# A minibinder against the DjlA N-terminal domain: changes at the interface

The starting design was a 67-residue, three-helix minibinder modelled against a co-chaperone DjlA N-terminal domain-containing protein from Cytophagales, possibly a single domain of it.

Target sequence: MKNKEQGLACFRNIYKIAVADGYLVREEKEMLLETGQRMGVSRTQARDIMNKINHLDFIIPDEYNEQMEHLEYIIRMMMVDHEIHDREYELCYAFAKKIGRNEVILQRIIDKVSKEMSVLY

Starting design: MITKKLIILIFLLILFLARKGDVEGFKSAFEDFEKKFGSAEISEENKKLFNLQKEELKRLLKKLKKQ

Binder helix 1 lay along a hydrophobic surface that included target Ile14, Leu32, Met39, Tyr73 and Met77, with salt bridges near both ends. Helix 2 met target Met31, Glu34 and Arg38 on one flank, and helix 3 reached target Arg76, Val80, Leu120 and Tyr121 on the other.

All structures and binding outcomes here were computed, and none was measured. A script chose the changes, and each candidate was built from and compared with the working design, meaning the best one so far.

## Helix 1 and its flanks

Candidate 1 combined L17W, D22K and K36R. In the binder, Leu17 had rested against target Arg38 and Met39, loop residue Asp22 had grazed that arginine, and Lys36 on helix 2 had met target Met31 and Glu34. What these changes produced was much weaker predicted binding. Trp17 left target Arg38 and spread toward the target's Asn3, Gly7 and Val41, Lys22 reached the same asparagine, and Arg36 kept the lysine's partners. The bulky indole may have fitted poorly, although its effect was not isolated.

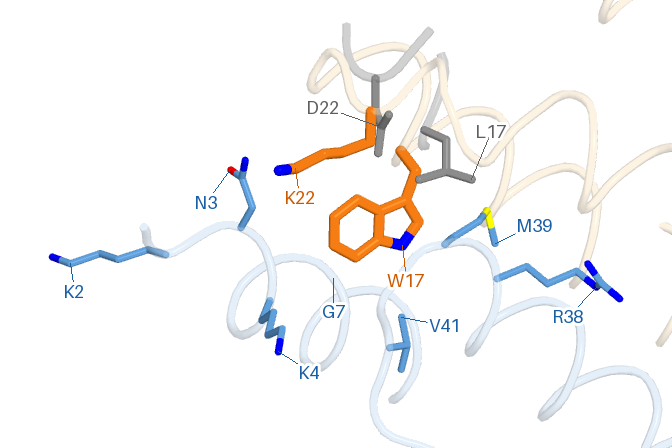
L17W and D22K near target Asn3, Gly7, Arg38 and Met39, with old side chains in gray, new ones in orange and target residues in blue. Here and below, any dashes link polar atoms that lie close in one sampled model; some don't hold up in repeat predictions, and the text doesn't count them.

Candidate 2 carried L12A, L17I and A29G. Binder Leu12 had nestled among target Ile14, Tyr73, Arg76 and Met77, Leu17 had touched target Arg38 and Met39, and Ala29 had brushed that arginine. Introducing the set lowered predicted binding sharply. The binder could no longer be placed reliably, leaving no contacts to read. Lost hydrophobic bulk at position 12 and a helix-loosening glycine in helix 2 were both plausible causes.

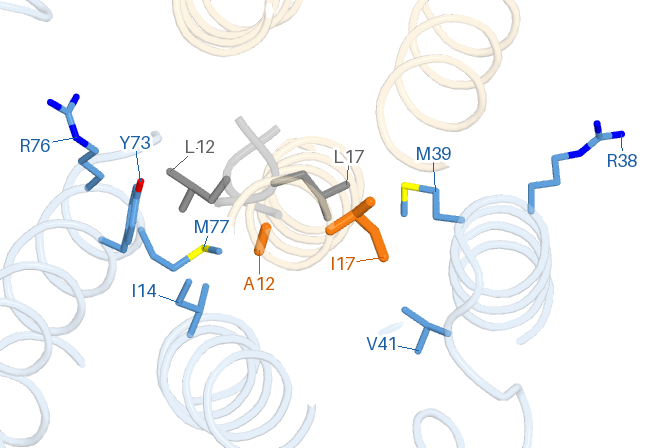
L12A and L17I with target Ile14, Arg38, Met39, Tyr73 and Met77.

Candidate 3 brought M1Y, F11L, S28I and L52K. Binder Met1 had skimmed target Val25, Glu27 and Glu28, and binder Phe11 had grazed target Arg76. Ser28 had hydrogen-bonded to target Arg38, and Leu52 had leaned on target Tyr121. Under these changes, modelled affinity moved steeply downward. Tyr1 stayed peripheral, Leu11 had no lasting contact, and Lys52 shifted to target Leu120. Ile28 still touched the arginine without the hydrogen bond, so a larger, greasy group may have suited that charged flank poorly.

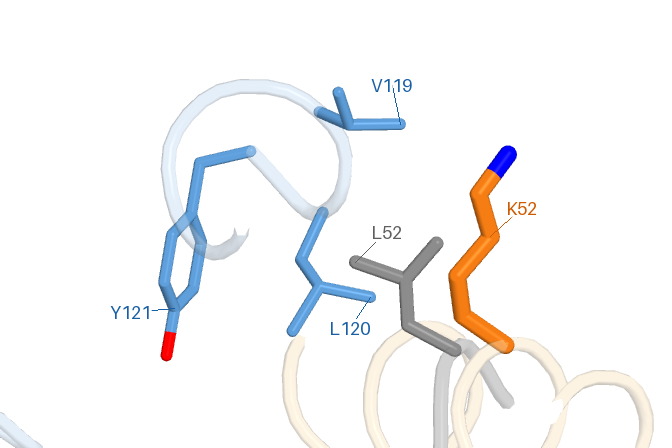
L52K beside target Val119, Leu120 and Tyr121.

Candidate 4 held one change, F16L. The binder's Phe16 ring, late in helix 1, had spanned target Gln6, Gly7, Cys10, Met39 and Tyr73. The result was weaker predicted binding. Of those target partners, Leu16 retained only Cys10 and Tyr73. A broad, flat ring probably covered the surface over the glycine in a way that leucine could not.

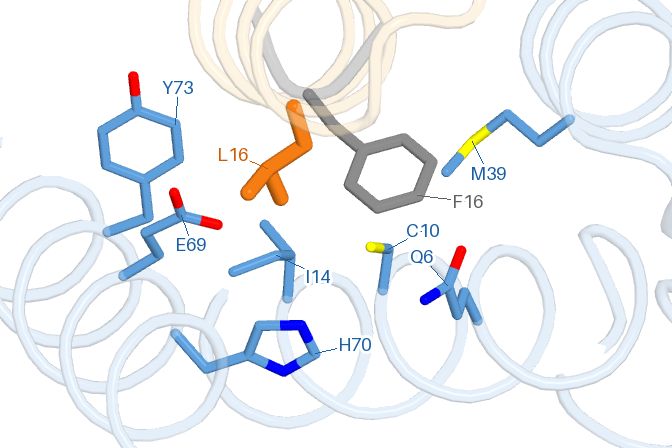
F16L among target Gln6, Cys10, Met39 and Tyr73.

Candidate 5 made the change I8M, earlier in helix 1, where Ile8 had sat against target Arg76, Met77 and Val80. Introducing it raised predicted binding, and this became the working design. Met8 kept the same partners, while binder Lys5 gained contact with target Val80 and a salt bridge to target Asp81. Helix 3 lost contact with target Tyr121. A flexible, unbranched side chain may have let this end of helix 1 settle better.

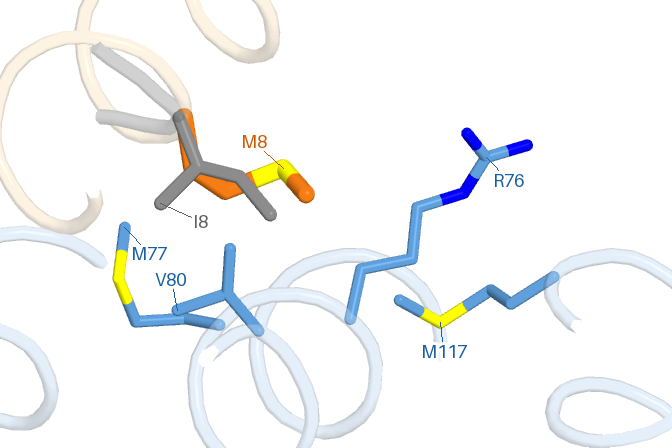
I8M against target Arg76, Met77 and Val80.

## The charged edges and the binder's N-terminal loop

Candidate 6 combined K4E, F11L, K20S and K36L. Binder Lys4 had touched target Val80, and binder Phe11 had brushed target Arg76. Lys20 had met target Gln6 and paired with target Glu66 and Glu69, while Lys36 had lain over target Met31 and paired with target Glu34. Computed affinity moved far downward. The salt bridges from positions 20 and 36 vanished, Glu4 hardly reached the valine, and Leu11 found no stable partner. Removing so much positive charge probably hurt against these acidic edges.

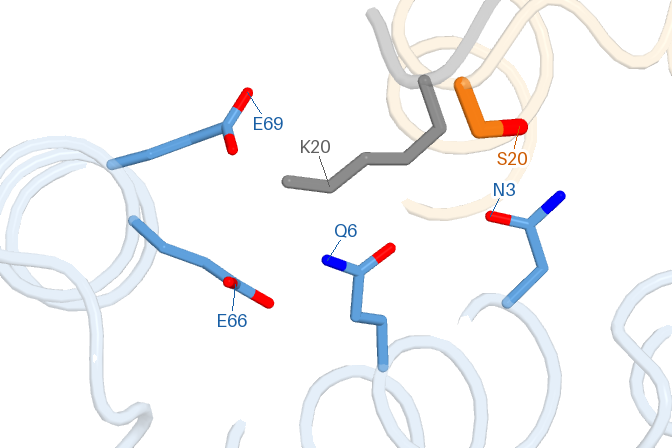
K20S near target Asn3, Gln6, Glu66 and Glu69.

Candidate 7 carried L15M in helix 1 with E45L and L52K in helix 3. Leu15 had contacted target Tyr73, Leu52 had contacted target Leu120, and Glu45 had lacked a steady partner. What the trio produced was weaker modelled binding. Met15 and Lys52 preserved those contacts, and the lysine added a hydrogen bond to the backbone of target Glu116. However, binder Phe16 lost target Tyr73 and binder Lys20 lost target Glu69, suggesting an unfavorable shift at the far end of helix 1.

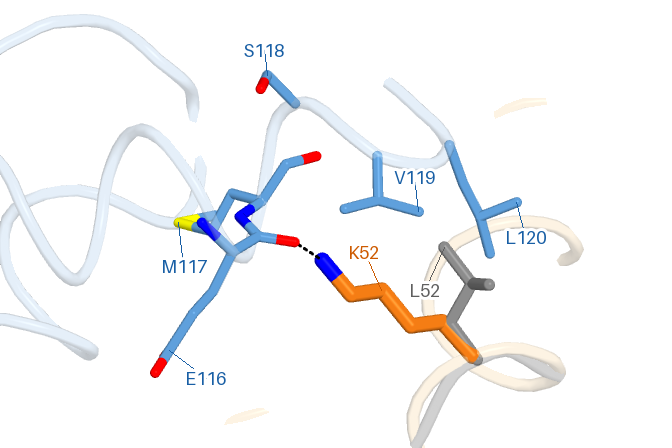
L52K alongside target Glu116, Met117 and Leu120.

Candidate 8 brought I2Y, K5G, E45L and L52M. Binder Lys5 had lain on target Val80 and bridged to target Asp81 and Glu88. Ile2 had skimmed target Glu28 and Met31, Leu52 had touched target Leu120, and Glu45 had stayed clear. Introducing these changes greatly lowered predicted binding. Tyr2 made fuller contact than isoleucine had, Met52 kept its partner, and Leu45 grazed target Tyr121. Gly5 was the likeliest cause, since it gave up the salt bridges and glycine tends to fray helices.

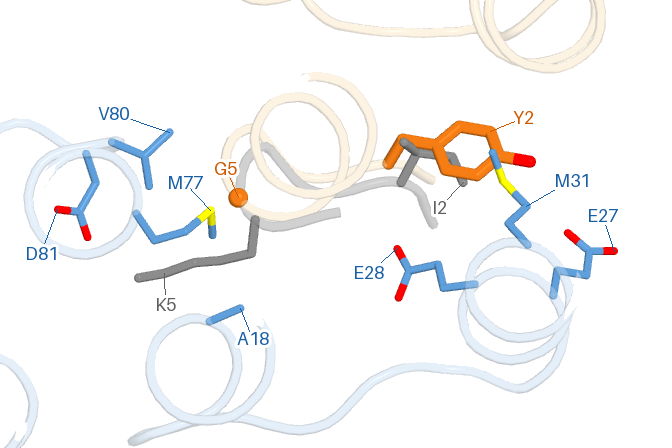
K5G and I2Y with target Glu28, Met31, Val80 and Asp81.

Candidate 9 held only T3S, in the binder's opening loop. Thr3 had hydrogen-bonded to target Glu28 through both backbone and side chain. Under T3S, predicted affinity hardly moved, and the change was not kept. Ser3 made the same bonds, so a hydroxyl appeared sufficient without threonine's methyl group.

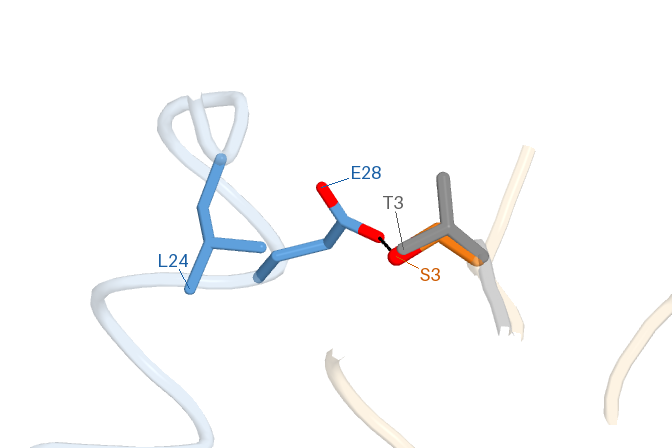
T3S next to target Leu24 and Glu28.

Candidate 10 combined K5L, F37Y, L52I and E56N. Binder Lys5 had paired with target Asp81 and Glu88, and binder Glu56 with target Arg76. Phe37 had rested on target Met31, and Leu52 on target Leu120. The combination produced far weaker predicted binding. No dependable bound arrangement emerged, so contacts could not explain the loss. Removing charge pairs was a reasonable suspect, particularly with leucine placed toward an acidic patch.

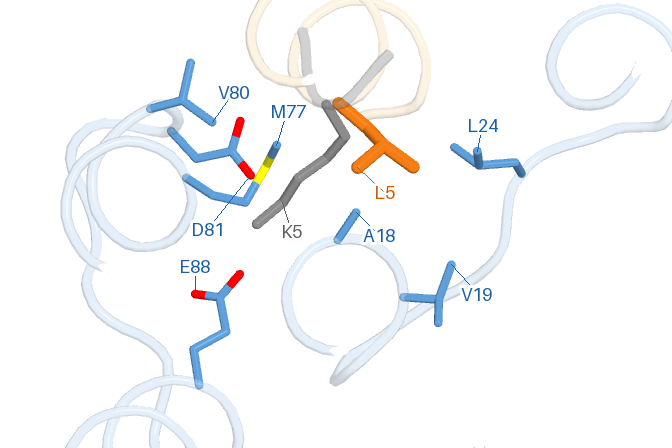
K5L, with the variant overlaid on the earlier design's pose, near target Val80, Asp81 and Glu88.

## The central hydrophobic surface and its borders

Candidate 11 carried L6F, L17Q and E24Q. Binder Leu6 had lain against target Glu28 and Met31, Leu17 against target Arg38 and Met39, and Glu24 had made no lasting contact. Introducing them lowered modelled binding. Phe6 additionally reached target Leu24, Gln17 hydrogen-bonded to the backbone of target Arg38, and Gln24 stayed free. Binder Thr3 lost its hydrogen bonds to target Glu28, perhaps because the new ring displaced the opening loop.

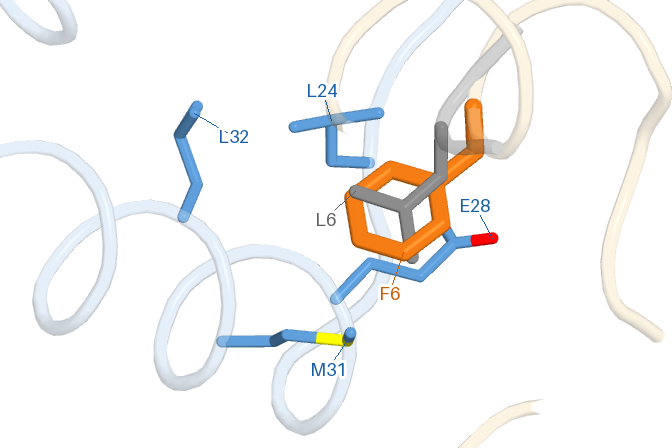
L6F among target Leu24, Glu28, Met31 and Leu32.

Candidate 12 placed L6A, L9A, F11Y and L13M in helix 1. Leu6 had touched target Glu28 and Met31, and Leu9 target Ile14, Tyr15, Ala18, Leu32 and Met77. Binder Phe11 had grazed target Arg76, while Leu13 had met the target's Phe11, Thr35 and Met39. Under this set, predicted affinity moved upward, and all four changes entered the working design. Met13 kept the leucine's partners and added target Ile14 and Leu32. Ala6 retained target Glu28, Ala9 retained target Leu32 and Met77, and Tyr11 had no steady partner. Smaller side chains may have let the helix reseat as methionine filled the neighboring space, but no change could be credited alone.

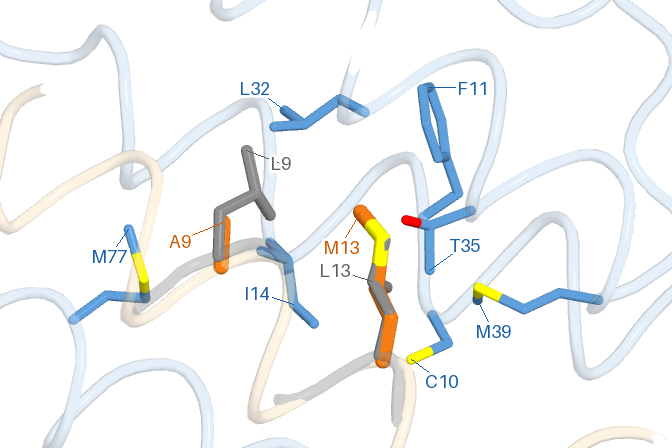
L13M and L9A facing target Phe11, Ile14, Leu32, Thr35 and Met77.

Candidate 13 brought L15R, L17H and L49W. Binder Leu15 had only brushed target Tyr73, as had Leu49 target Val80, while Leu17 had rested on target Arg38 and Met39. What followed was weaker computed binding. Arg15 stayed marginal, His17 kept the same neighbors, and Trp49 engaged target Val80 and hydrogen-bonded to target Tyr121. Binder Lys5 lost a hydrogen bond to the backbone of target Met77, but the mixed gains and losses gave no clear explanation.

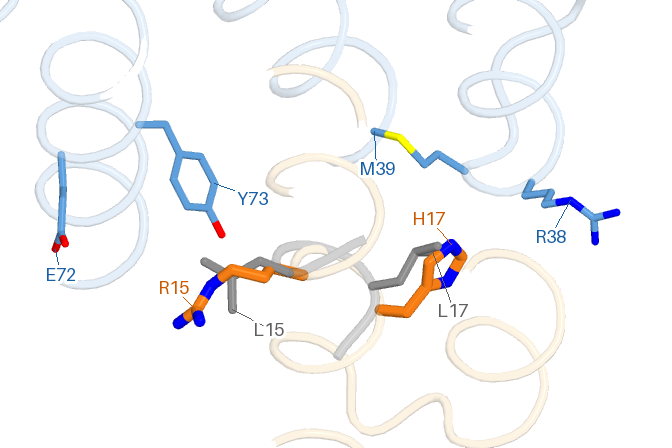
L17H and L15R near target Arg38, Met39, Glu72 and Tyr73.

Candidate 14 combined F37V in helix 2 with I42L and S43T in the following loop. Only Phe37 had held a steady contact, with target Met31. Introducing the three raised predicted binding, and they were carried forward. Val37 scarcely reached that methionine, binder Lys36 left it, and the loop residues stayed off the interface. Binder Ser28 regained its hydrogen bond to target Arg38. The contacts explained little, and the benefit may have come from the binder's own packing.

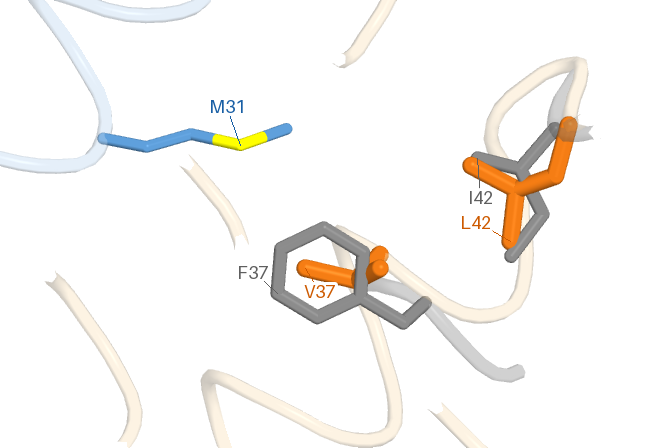
F37V and I42L, shown with target Met31.

## The rim of the interface

Candidate 15 carried A6Y, K20Y and S28W. Binder Ala6 had touched target Glu28, Lys20 had met target Gln6 and paired with target Glu66, and Ser28 had hydrogen-bonded to target Arg38. Under these changes, modelled affinity fell steeply. Tyr6 added target Met31 and Leu32, and Trp28 added target Glu34, but the lysine's salt bridge and the serine's hydrogen bond were gone. Aromatic bulk seemed a poor exchange for small or charged side chains here.

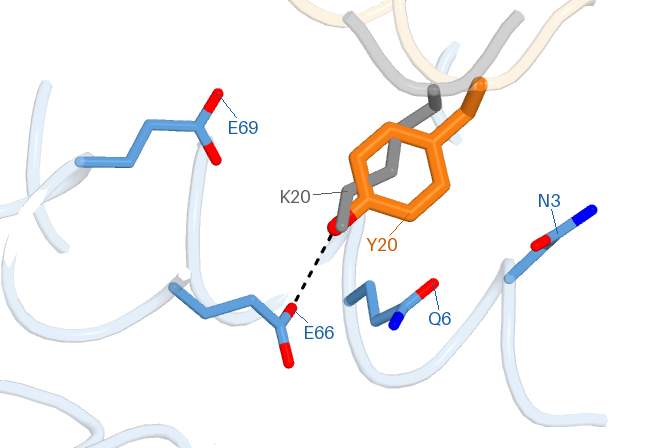
K20Y beside target Gln6, Glu66 and Glu69.

Candidate 16 brought L12T, K20R and D32S. Binder Leu12 had contacted target Tyr73, Arg76 and Met77, and Lys20 target Gln6 and Glu66. Asp32 had paired with target Arg38 while lying near the like-charged target Glu34. The changes produced essentially unaltered predicted binding and were not adopted. Thr12 kept only the tyrosine, whereas Arg20 hydrogen-bonded to target Gln6 and bridged to target Glu66 and Glu69. Ser32 shed both attraction and repulsion. Gains and losses plausibly cancelled.

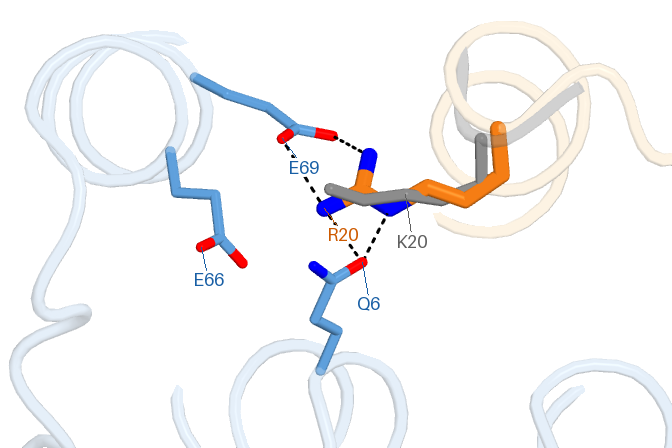
K20R with target Gln6, Glu66 and Glu69.

Candidate 17 combined I2L, L17Y and L52F. Binder Ile2 had rested on target Glu27 and Met31, Leu17 on target Arg38 and Met39, and Leu52 on target Leu120 and Tyr121. Introducing these changes lowered computed binding. Tyr17 added hydrogen bonds to its partners' backbone, but Leu2 lost target Glu27, Phe52 lost target Tyr121, and binder Lys20 parted from target Glu66. The larger residue at 17 may have disturbed that nearby salt bridge.

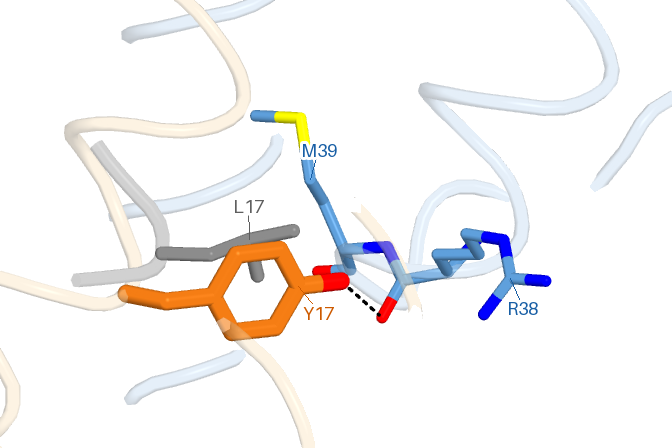
L17Y against target Arg38 and Met39.

Candidate 18 carried R19A, K36R and L52Y. Binder Arg19 had paired with target Glu72 and hydrogen-bonded to target Tyr73, Lys36 had paired with target Glu34, and Leu52 had touched target Leu120 and Tyr121. Predicted affinity stayed about level, and the working design stood. Ala19 gave up the polar contacts, Arg36 kept its salt bridge and added target Met31, and Tyr52 held only the leucine. The bonds from Arg19 were probably either modest in value or compensated.

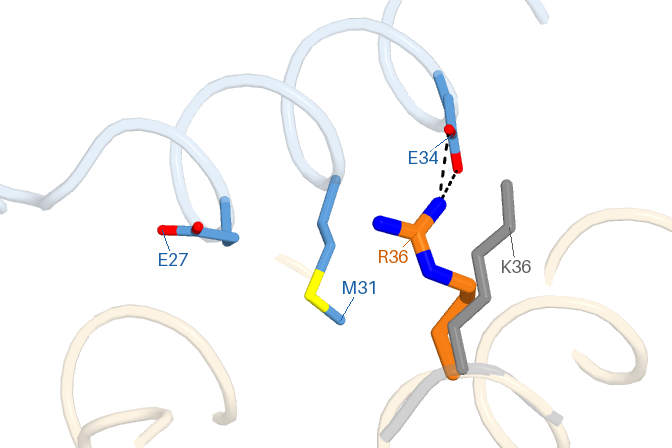
K36R near target Glu27, Met31 and Glu34.

Candidate 19 brought M8Q, R19L and K36R. Binder Met8 had lain against target Arg76, Met77 and Val80, Arg19 had bonded to target Glu72 and Tyr73, and Lys36 to target Glu34. What they produced was roughly unchanged modelled binding, and none was kept. Gln8 preserved methionine's contacts and hydrogen-bonded to the backbone of target Arg76. Leu19 touched target Glu69, and Arg36 again added target Met31. An unbranched shape may have mattered more than hydrophobicity at position 8.

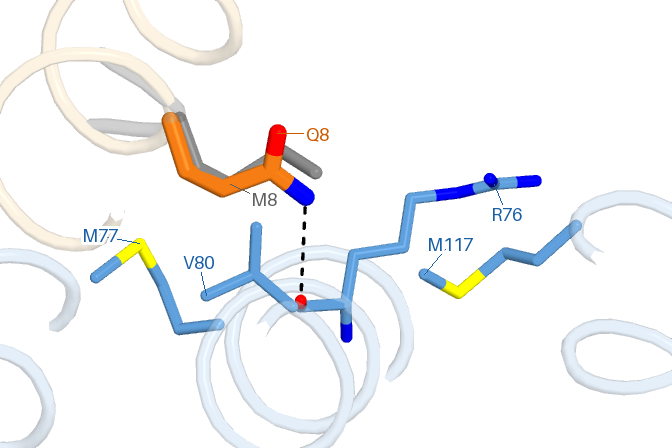
M8Q among target Arg76, Met77 and Val80.

## The whole interface

Candidate 14 was the best design overall, carrying L6A, I8M, L9A, F11Y, L13M, F37V, I42L and S43T. Its predicted binding was far better than that of the starting design, and its interface was modelled with confidence.

Final design: MITKKAIMAIYLMILFLARKGDVEGFKSAFEDFEKKVGSAELTEENKKLFNLQKEELKRLLKKLKKQ

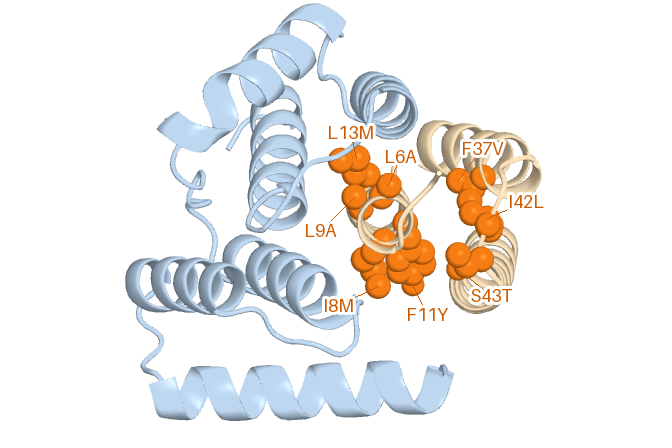
The final complex, with the target in pale blue, the binder in pale orange and side chains that differ from the start as orange spheres.

The predictions favored a binder whose first helix carried the interface with a fitted hydrophobic face. Single changes gave the clearest evidence: phenylalanine over leucine at binder position 16, against target Gly7 and Met39, and methionine over isoleucine at 8, against target Met77 and Val80. Met13 was favored in a group with alanines at 6 and 9. Leucines at 12 and 17 completed the face. Threonine was tolerated at 12 in one combination, whereas every candidate that replaced Leu17 fared worse, always with other changes present.

Around that face, the predictions favored positive charge at binder position 5 for target Asp81 and Glu88, lysine or arginine at 20 for target Glu66, and either one at 36 for target Glu34. Small hydroxyl side chains suited position 3, facing target Glu28, and position 28, facing target Arg38. Binder Arg19 appeared replaceable. Judging from combined changes, the things to avoid were stripping the charges at 5 and 20, adding glycine within helices, and placing large aromatics at 6, 17 or 28, even where they made new contacts.